How does a small helical protein hold on to a surface made mostly of loops? Our target, a DUF3828 domain-containing protein from Acinetobacter, offers polar side chains and exposed backbone, and a binder must make up for the water it displaces from them. The structures and binding effects here are all model predictions, and experiments might show something different.

Here is the target: MKKYLGLFLLLSSTHASAQTMYCVQTSRDLISELYRDYPVQSTKDLAGASRQVLRQYFDSHLVQLLLREQKCAAKVHGQCNLDFNILSNSQDVADDVAIRVLAANEHQAKLKVGEQILNFKMRMENNCMRIQDIEYQEIGRLKQILSRK

And here is the starting binder, a 68-residue miniprotein: LEEELARYIARFFQLRRDYKRELAELRASGRSTPEAEKELRRRFGREIQYAAFRINKLEEAIEAAAQQ

Backbone model:
């Protein structure tokens, strides 16, 4: 009797809290966590991460595009659109480079990753800071790259 | 799964070493152009990114199997 009543009350009170408690709130903190967990010289591939991991960093639309890219890569046994690390924009992926935050606010995080400038477009989605897009020097936006066939 | 994972990890690092070597050879040849270096980076970039993709998926599969 007491177990059932206590469980029912806990379910009612915690329905939405777990998602909001896990949520990164600033661009600087999101970027910091991102590069800590996915060092650009490691074997870790953020673009190939699970839906659950992608949703921690990217907005809903970019998550859908990244998952579509993963499905394409699996189908063709190769790369479809992404031939670079999305956190470095580097075809010479062996670089152990310095990462500097040049600007960070609610709408953007601009980074220098070695010689590359990455401009992260940021937005709040469901009260969580998320990456909406990444603009790369000379090759354009990640959403545009992922939308090619 | 674990044997295939080890193969892709080895390939990932071998590709990085091969890229470094080929880039150095291209530059030492005196025939390096921006276009030649860009093509070398693209070719190795495709293979390195696919190896990283496979590593990630194999690690996920191993983790999932361990939870059965």
């Amino acid at each position: 009797m007491k177990k059932y009543l206590g469980l029912f009350l806990l379910l009612s009170s915690t329905h939405a809290s777990a998602q909001t408690m896990y949520c990164v709130q600033t661009s600087r903190d999101l970027i910091s966590e991102l590069y800590r967990d996915y060092p650009v010289q490691s074997t870790k591939d953020l673009a190939g991460a699970s839906r659950q991991v992608l949703r921690q960093y990217f907005d809903s639309h970019l998550v859908q595009l990244l998952l579509r890219e993963q499905k394409c890569a699996a189908k063709v046994h190769g790369q479809c659109n992404l031939d670079f690390n999305i956190l470095s924009n580097s075809q010479d992926v062996a670089d152990d480079v310095a990462i500097r935050v040049l600007a960070a606010n609610e709408h953007q995080a601009k980074l220098k990753v070695g010689e590359q400038i990455l401009n992260f477009k940021m937005r709040m989605e469901n009260n969580c800071m998320r990456i909406q897009d990444i603009e790369y020097q000379e090759i354009g936006r990640l959403k545009q790259i992922l939308s090619r066939k | 799964l674990e044997e295939e994972l080890a193969r892709y990890i080895a390939r990932f690092f071998q590709l990085r070493r091969d890229y470094k070597r080929e880039l150095a050879e291209l530059r030492a040849s005196g025939r390096s152009t921006p276009e030649a270096e860009k093509e070398l980076r693209r070719r190795f970039g495709r293979e390195i990114q696919y190896a990283a993709f496979r590593i990630n998926k194999l690690e996920e599969a191993i983790e999932a199997a361990a939870q059965q």

Each round changes the working design, the best one so far. We begin with Y50A, on the binder's second helix, where the tyrosine lies against the target's H77, G78 and Q79. Think of this swap as a large predicted downgrade to binding. The model can no longer place the binder reliably, probably because a methyl group cannot cover the loop as the ring does.

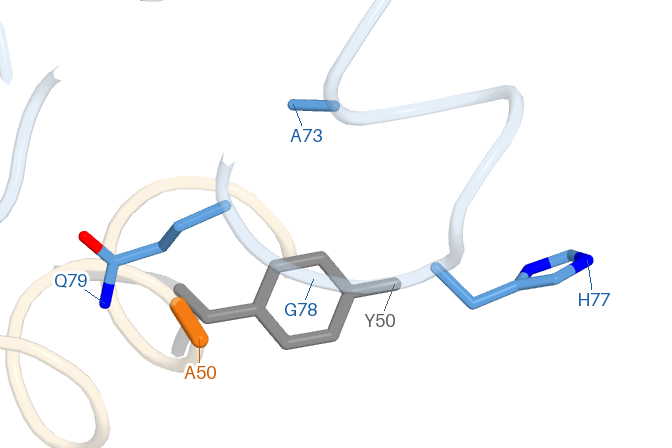
Y50A near the target's H77, G78 and Q79, with the old side chain gray, the new one orange and target residues blue. Dashes in these pictures mark polar contacts in a single prediction; some don't hold up in repeat predictions, and the text doesn't count them.

Round two pairs F13L with N56H. On the first helix, F13 rests on the target's T43, while on the second, N56 hydrogen-bonds to the backbone of target G48. With both in place, the target is predicted to be engaged less well than by the working design. Histidine contacts G48 and bonds to A49's backbone, but leucine only grazes T43. That thinner contact may be the cost, though we cannot separate the swaps.

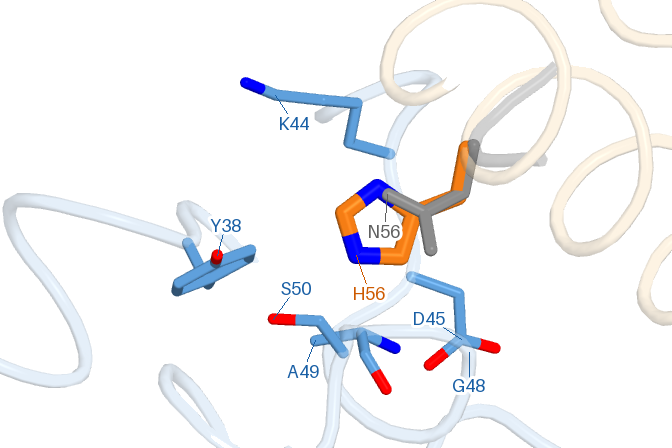
N56H beside the target's G48, A49 and S50.

Next come F12Q and Y50H. F12 covers the target's S42 and T43, and Y50 its H77 loop. The pair yields a binder predicted to grip far less firmly. No dependable arrangement emerges; perhaps these smaller, more polar side chains cannot replace the broad rings.

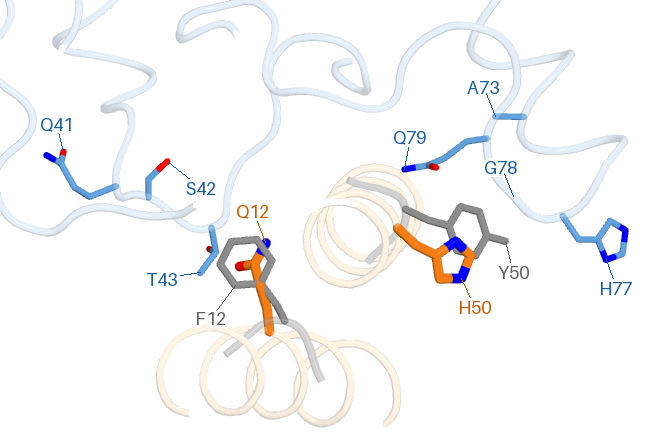
F12Q and Y50H with the target's S42, T43 and H77 to Q79.

Round four is G45N, at a second-helix glycine that just brushes the target's D83 and Q91. Introducing it sharply decreases predicted affinity. The binder's placement becomes uncertain, suggesting that this close approach leaves no room for asparagine.

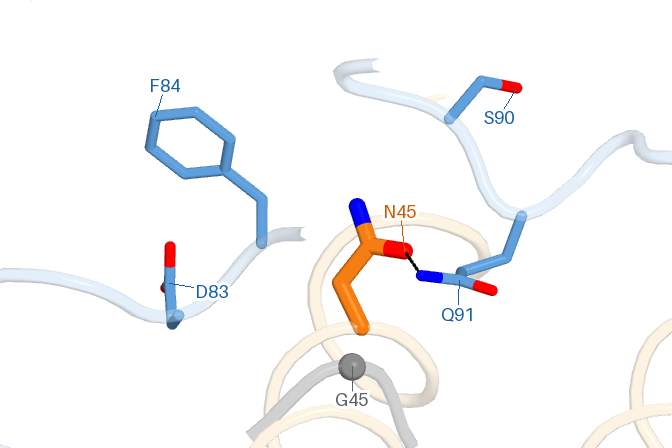
G45N near the target's D83, F84 and Q91.

Now take R46N with K57F. R46 leans on the target's D83, and K57 hydrogen-bonds to target Q70 and the G48 backbone. Engineered into the working design, they greatly loosen predicted binding. The model finds no convincing complex. Phenylalanine cannot donate lysine's hydrogen bonds and asparagine lacks arginine's reach, so either could be responsible.

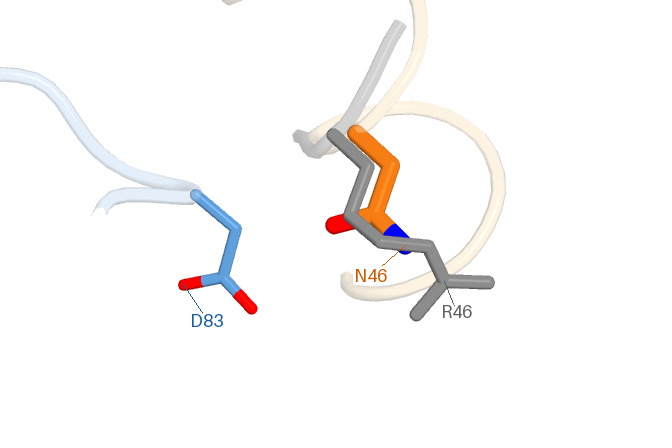
R46N near the target's D83, with the variant laid onto the earlier design's pose.

Round six combines R42N and R46H. Both arginines meet the target's D83, R42 through a salt bridge. Think of this pair as a major downgrade in modelled binding. The docking is left in doubt, plausibly because so much positive charge is withdrawn from around an aspartate.

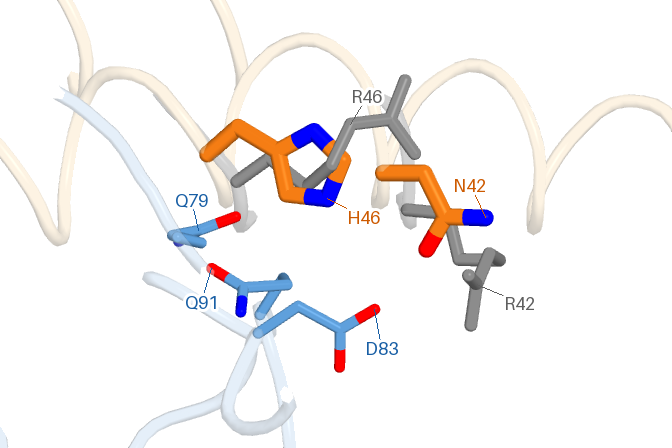
R42N and R46H near the target's D83.

Then come R7G, on the first helix, and F44Y, on the second. Neither original residue touches the target consistently. With these in place, the model has the target engaged better, and this becomes the working design. The new residues make no lasting contact either. Elsewhere, the binder's R16 gains a salt bridge to target D92, while its Q49 loses a hydrogen bond to the backbone of target F84. The effect seems indirect, and the contacts do not tell us which swap causes it.

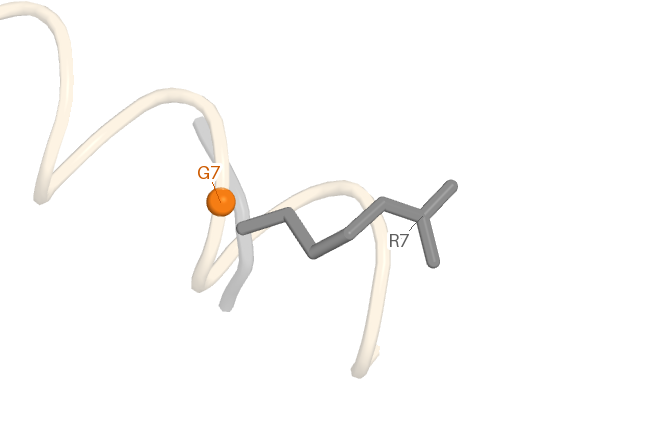
R7G, with no target residue close enough to draw.

Round eight brings R16W and I55V. Besides its salt bridge, R16 bonds to the target's backbone at Q41 and V93, while I55 sits against target T43. This yields a binder with a much weaker predicted grip. Its position is unresolved. Tryptophan presumably cannot reproduce arginine's charged network, although the shorter valine may also contribute.

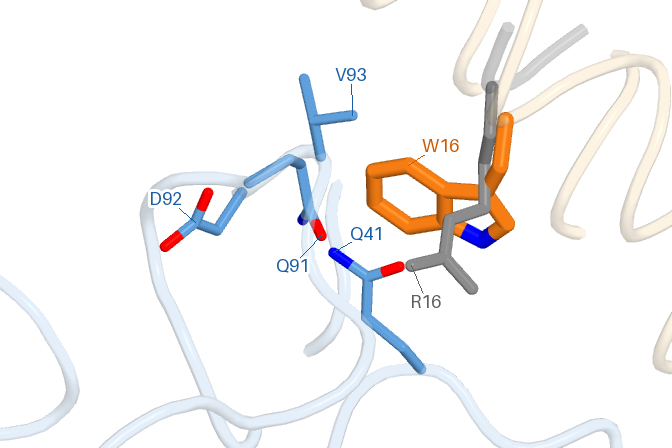
R16W near the target's Q41, D92 and V93.

Consider E60W, further along the second helix, where glutamate skims the target's G48, A49 and S50. Introducing it lowers computed affinity substantially. Tryptophan does settle on A49 and S50, but the binder's K57 loses its hydrogen bonds to G48 and Q70, and its F53 leaves Q70. The new contact apparently comes at the expense of better ones.

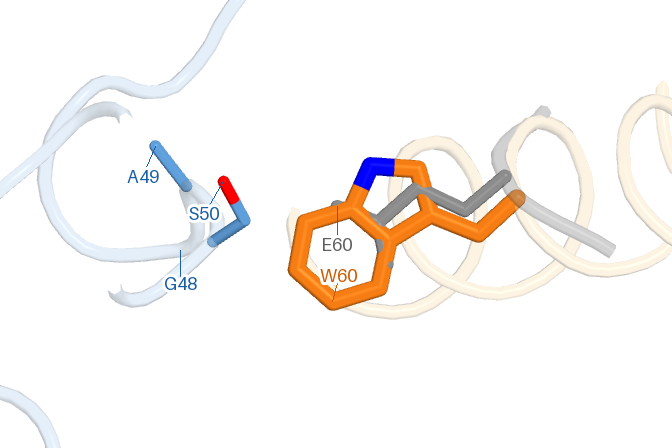
E60W beside the target's G48, A49 and S50.

Round ten tries F12V with Q49F. F12 lies over the target's S42 and T43; Q49 fits among target Q79, D83 and F84 and bonds to N85's backbone. Engineered in together, they loosen modelled binding severely. No trustworthy structure results. Valine offers less surface, and phenylalanine cannot satisfy a polar backbone, so both are suspects.

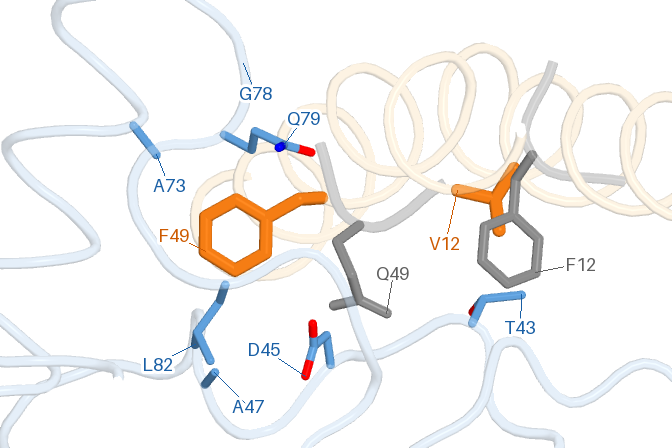
F12V and Q49F with the target's T43, D45, Q79 and L82.

E60K reverses the charge on that glutamate at the edge of the target's G48 to S50. Think of it as a steep downgrade in predicted binding. The new lysine bonds to G48's backbone and the binder's Q49 gains hydrogen bonds, but R42's salt bridge disappears, and K57 again loses G48 and Q70. Since both replacements at 60 unseat K57, the glutamate may help position it.

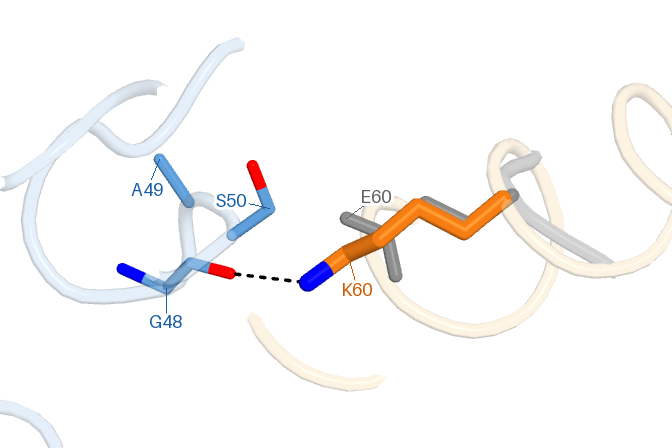
E60K beside the target's G48, A49 and S50.

Round twelve joins F12L to R41H. F12 spans the target's S42 and T43, while R41, on the second helix, now bonds to target N89 and rests on Q91. With this pair in place, predicted engagement is poorer. Histidine bonds to both N89 and Q91, but leucine keeps only T43. Despite some new contacts elsewhere, the salt bridges from the binder's R16 and R42 vanish, which may outweigh the gains.

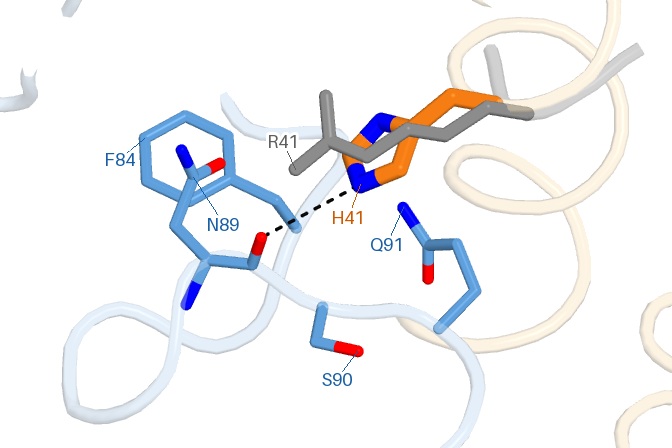
R41H near the target's N89, S90 and Q91.

Now N56V, at the asparagine bonded to the target's G48 backbone. It yields a binder predicted to grip more firmly, and we carry it forward. Valine nestles against target D45 and G48, and the binder's Y50 regains contact with Q79, although R42's salt bridge goes. A compact nonpolar fit seems worth more here than a hydrogen bond for which water competes.

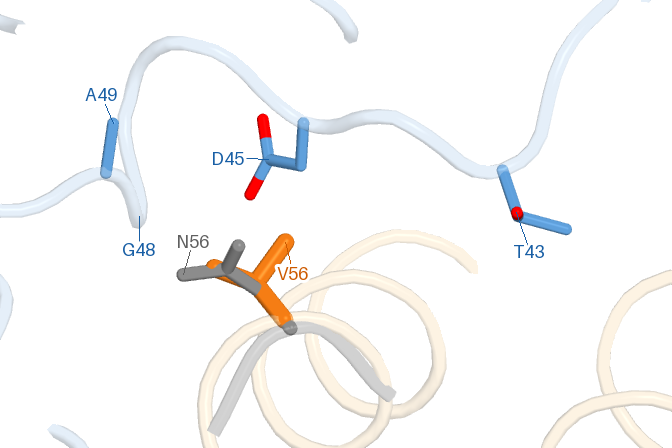
N56V beside the target's D45 and G48.

Round fourteen makes Y50F and V56I, at the tyrosine on the target's H77 to Q79 and the valine on its D45 and G48. Introducing them greatly decreases expected affinity. Phenylalanine misses Q79, and isoleucine trades D45 for Y38 and A49. The binder's F53 shifts from A74 toward A47 and G48, and its F12 and A52 also lose contacts. The missing hydroxyl or the added bulk could be reseating the helix.

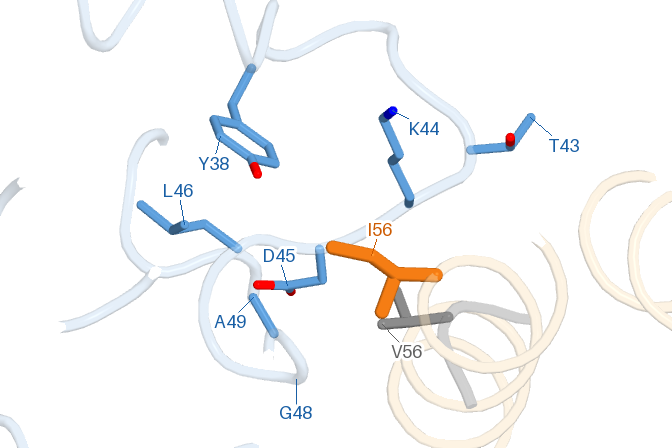
V56I near the target's Y38, D45, G48 and A49.

R31K changes a residue in the binder's loop that has no regular contact with the target. Engineered into the working design, it roughly preserves predicted binding. Lysine keeps the charge and also stays clear of the target, which likely explains this. We retain arginine.

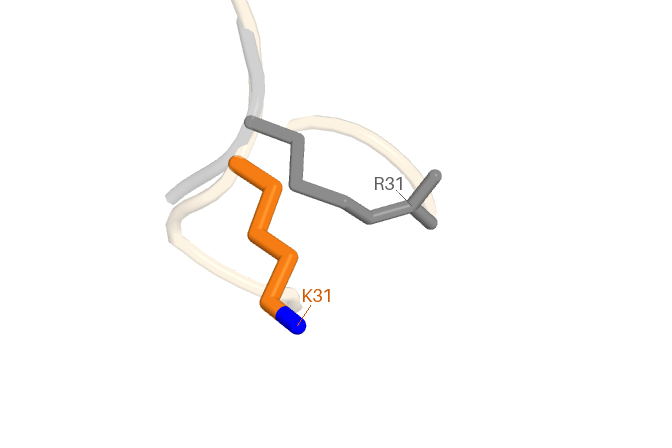
R31K, with no target residue close enough to draw.

Round sixteen is R41A with Q49D. R41 engages the target's N89 and Q91, and Q49 its Q79, D83, F84 and N85. Think of these as a heavy downgrade to computed binding. The model cannot settle on a complex. Alanine gives up the side-chain hydrogen bonds, and aspartate may be repelled by the target's D45 and D83.

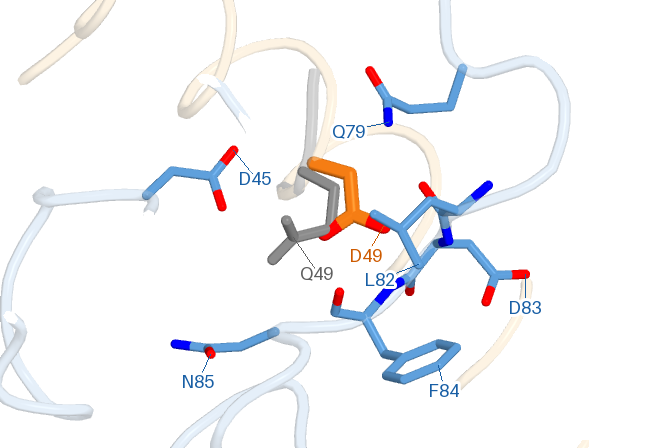
Q49D near the target's D45, D83 and N85, with the variant laid onto the earlier design's pose.

E2R alters the start of the first helix, where glutamate makes no sustained target contact. With it in place, the target is engaged about equally well in the model. Arginine finds no partner either, so charge seems to matter little here. The working design stays unchanged.

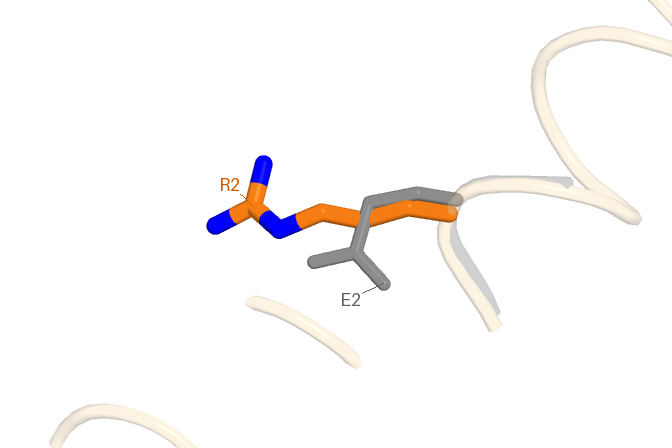
E2R, with no target residue close enough to draw.

Round eighteen couples R16M and K57R. R16 ties into the target's Q41, D92 and V93, and K57 into its G48 and Q70. The result is a binder expected to grip far less firmly. Its placement is unreliable. Methionine cannot make arginine's polar links, and the bulkier head at 57 may not fit, but neither is tested alone.

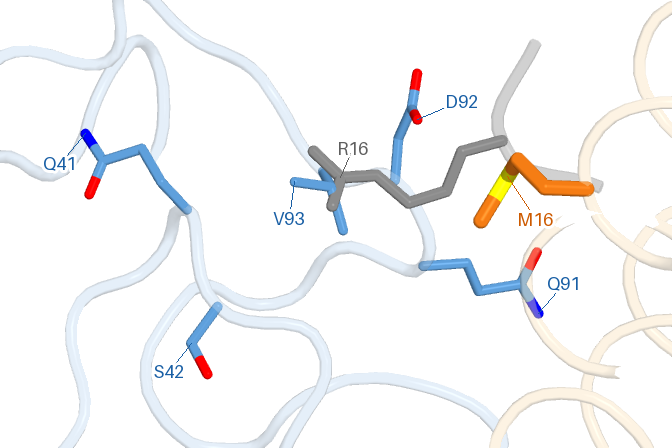
R16M near the target's Q41, D92 and V93.

The best design overall therefore carries R7G, F44Y and N56V. Its modelled interface is confident, and its predicted binding is far better than at the start.

Here is its sequence: LEEELAGYIARFFQLRRDYKRELAELRASGRSTPEAEKELRRRYGREIQYAAFRIVKLEEAIEAAAQQ

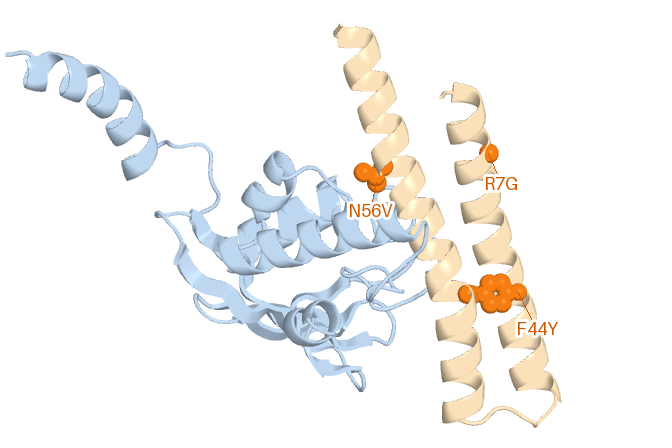
The final complex, with the target pale blue, the binder pale orange and side chains that differ from the start as orange spheres.

So what does this target want? The predictions favor a binder with broad aromatic side chains over its loops: Y50 on the target's H77 to Q79, and F12 and F13 around its S42 and T43. The binder's F53 also lies against target Q70, A73 and A74, though it is never varied. Where the helix comes close, they favor compact residues, with glycine at binder position 45 and valine at 56.

Around these, they favor long hydrogen-bond donors: the binder's R16 for target D92 and nearby backbone, R41 for N89, Q49 for N85's backbone, and K57 for G48 and Q70. R46 stays beside target D83, and E60 ends up bonded to the backbone of target S50. Much of this evidence comes from paired swaps, so individual roles remain inferences.

The predictions argue against shrinking the rings, crowding position 45, stripping out those donors, or putting tryptophan or lysine at 60. They favor a new contact only when the rest of the interface can afford it.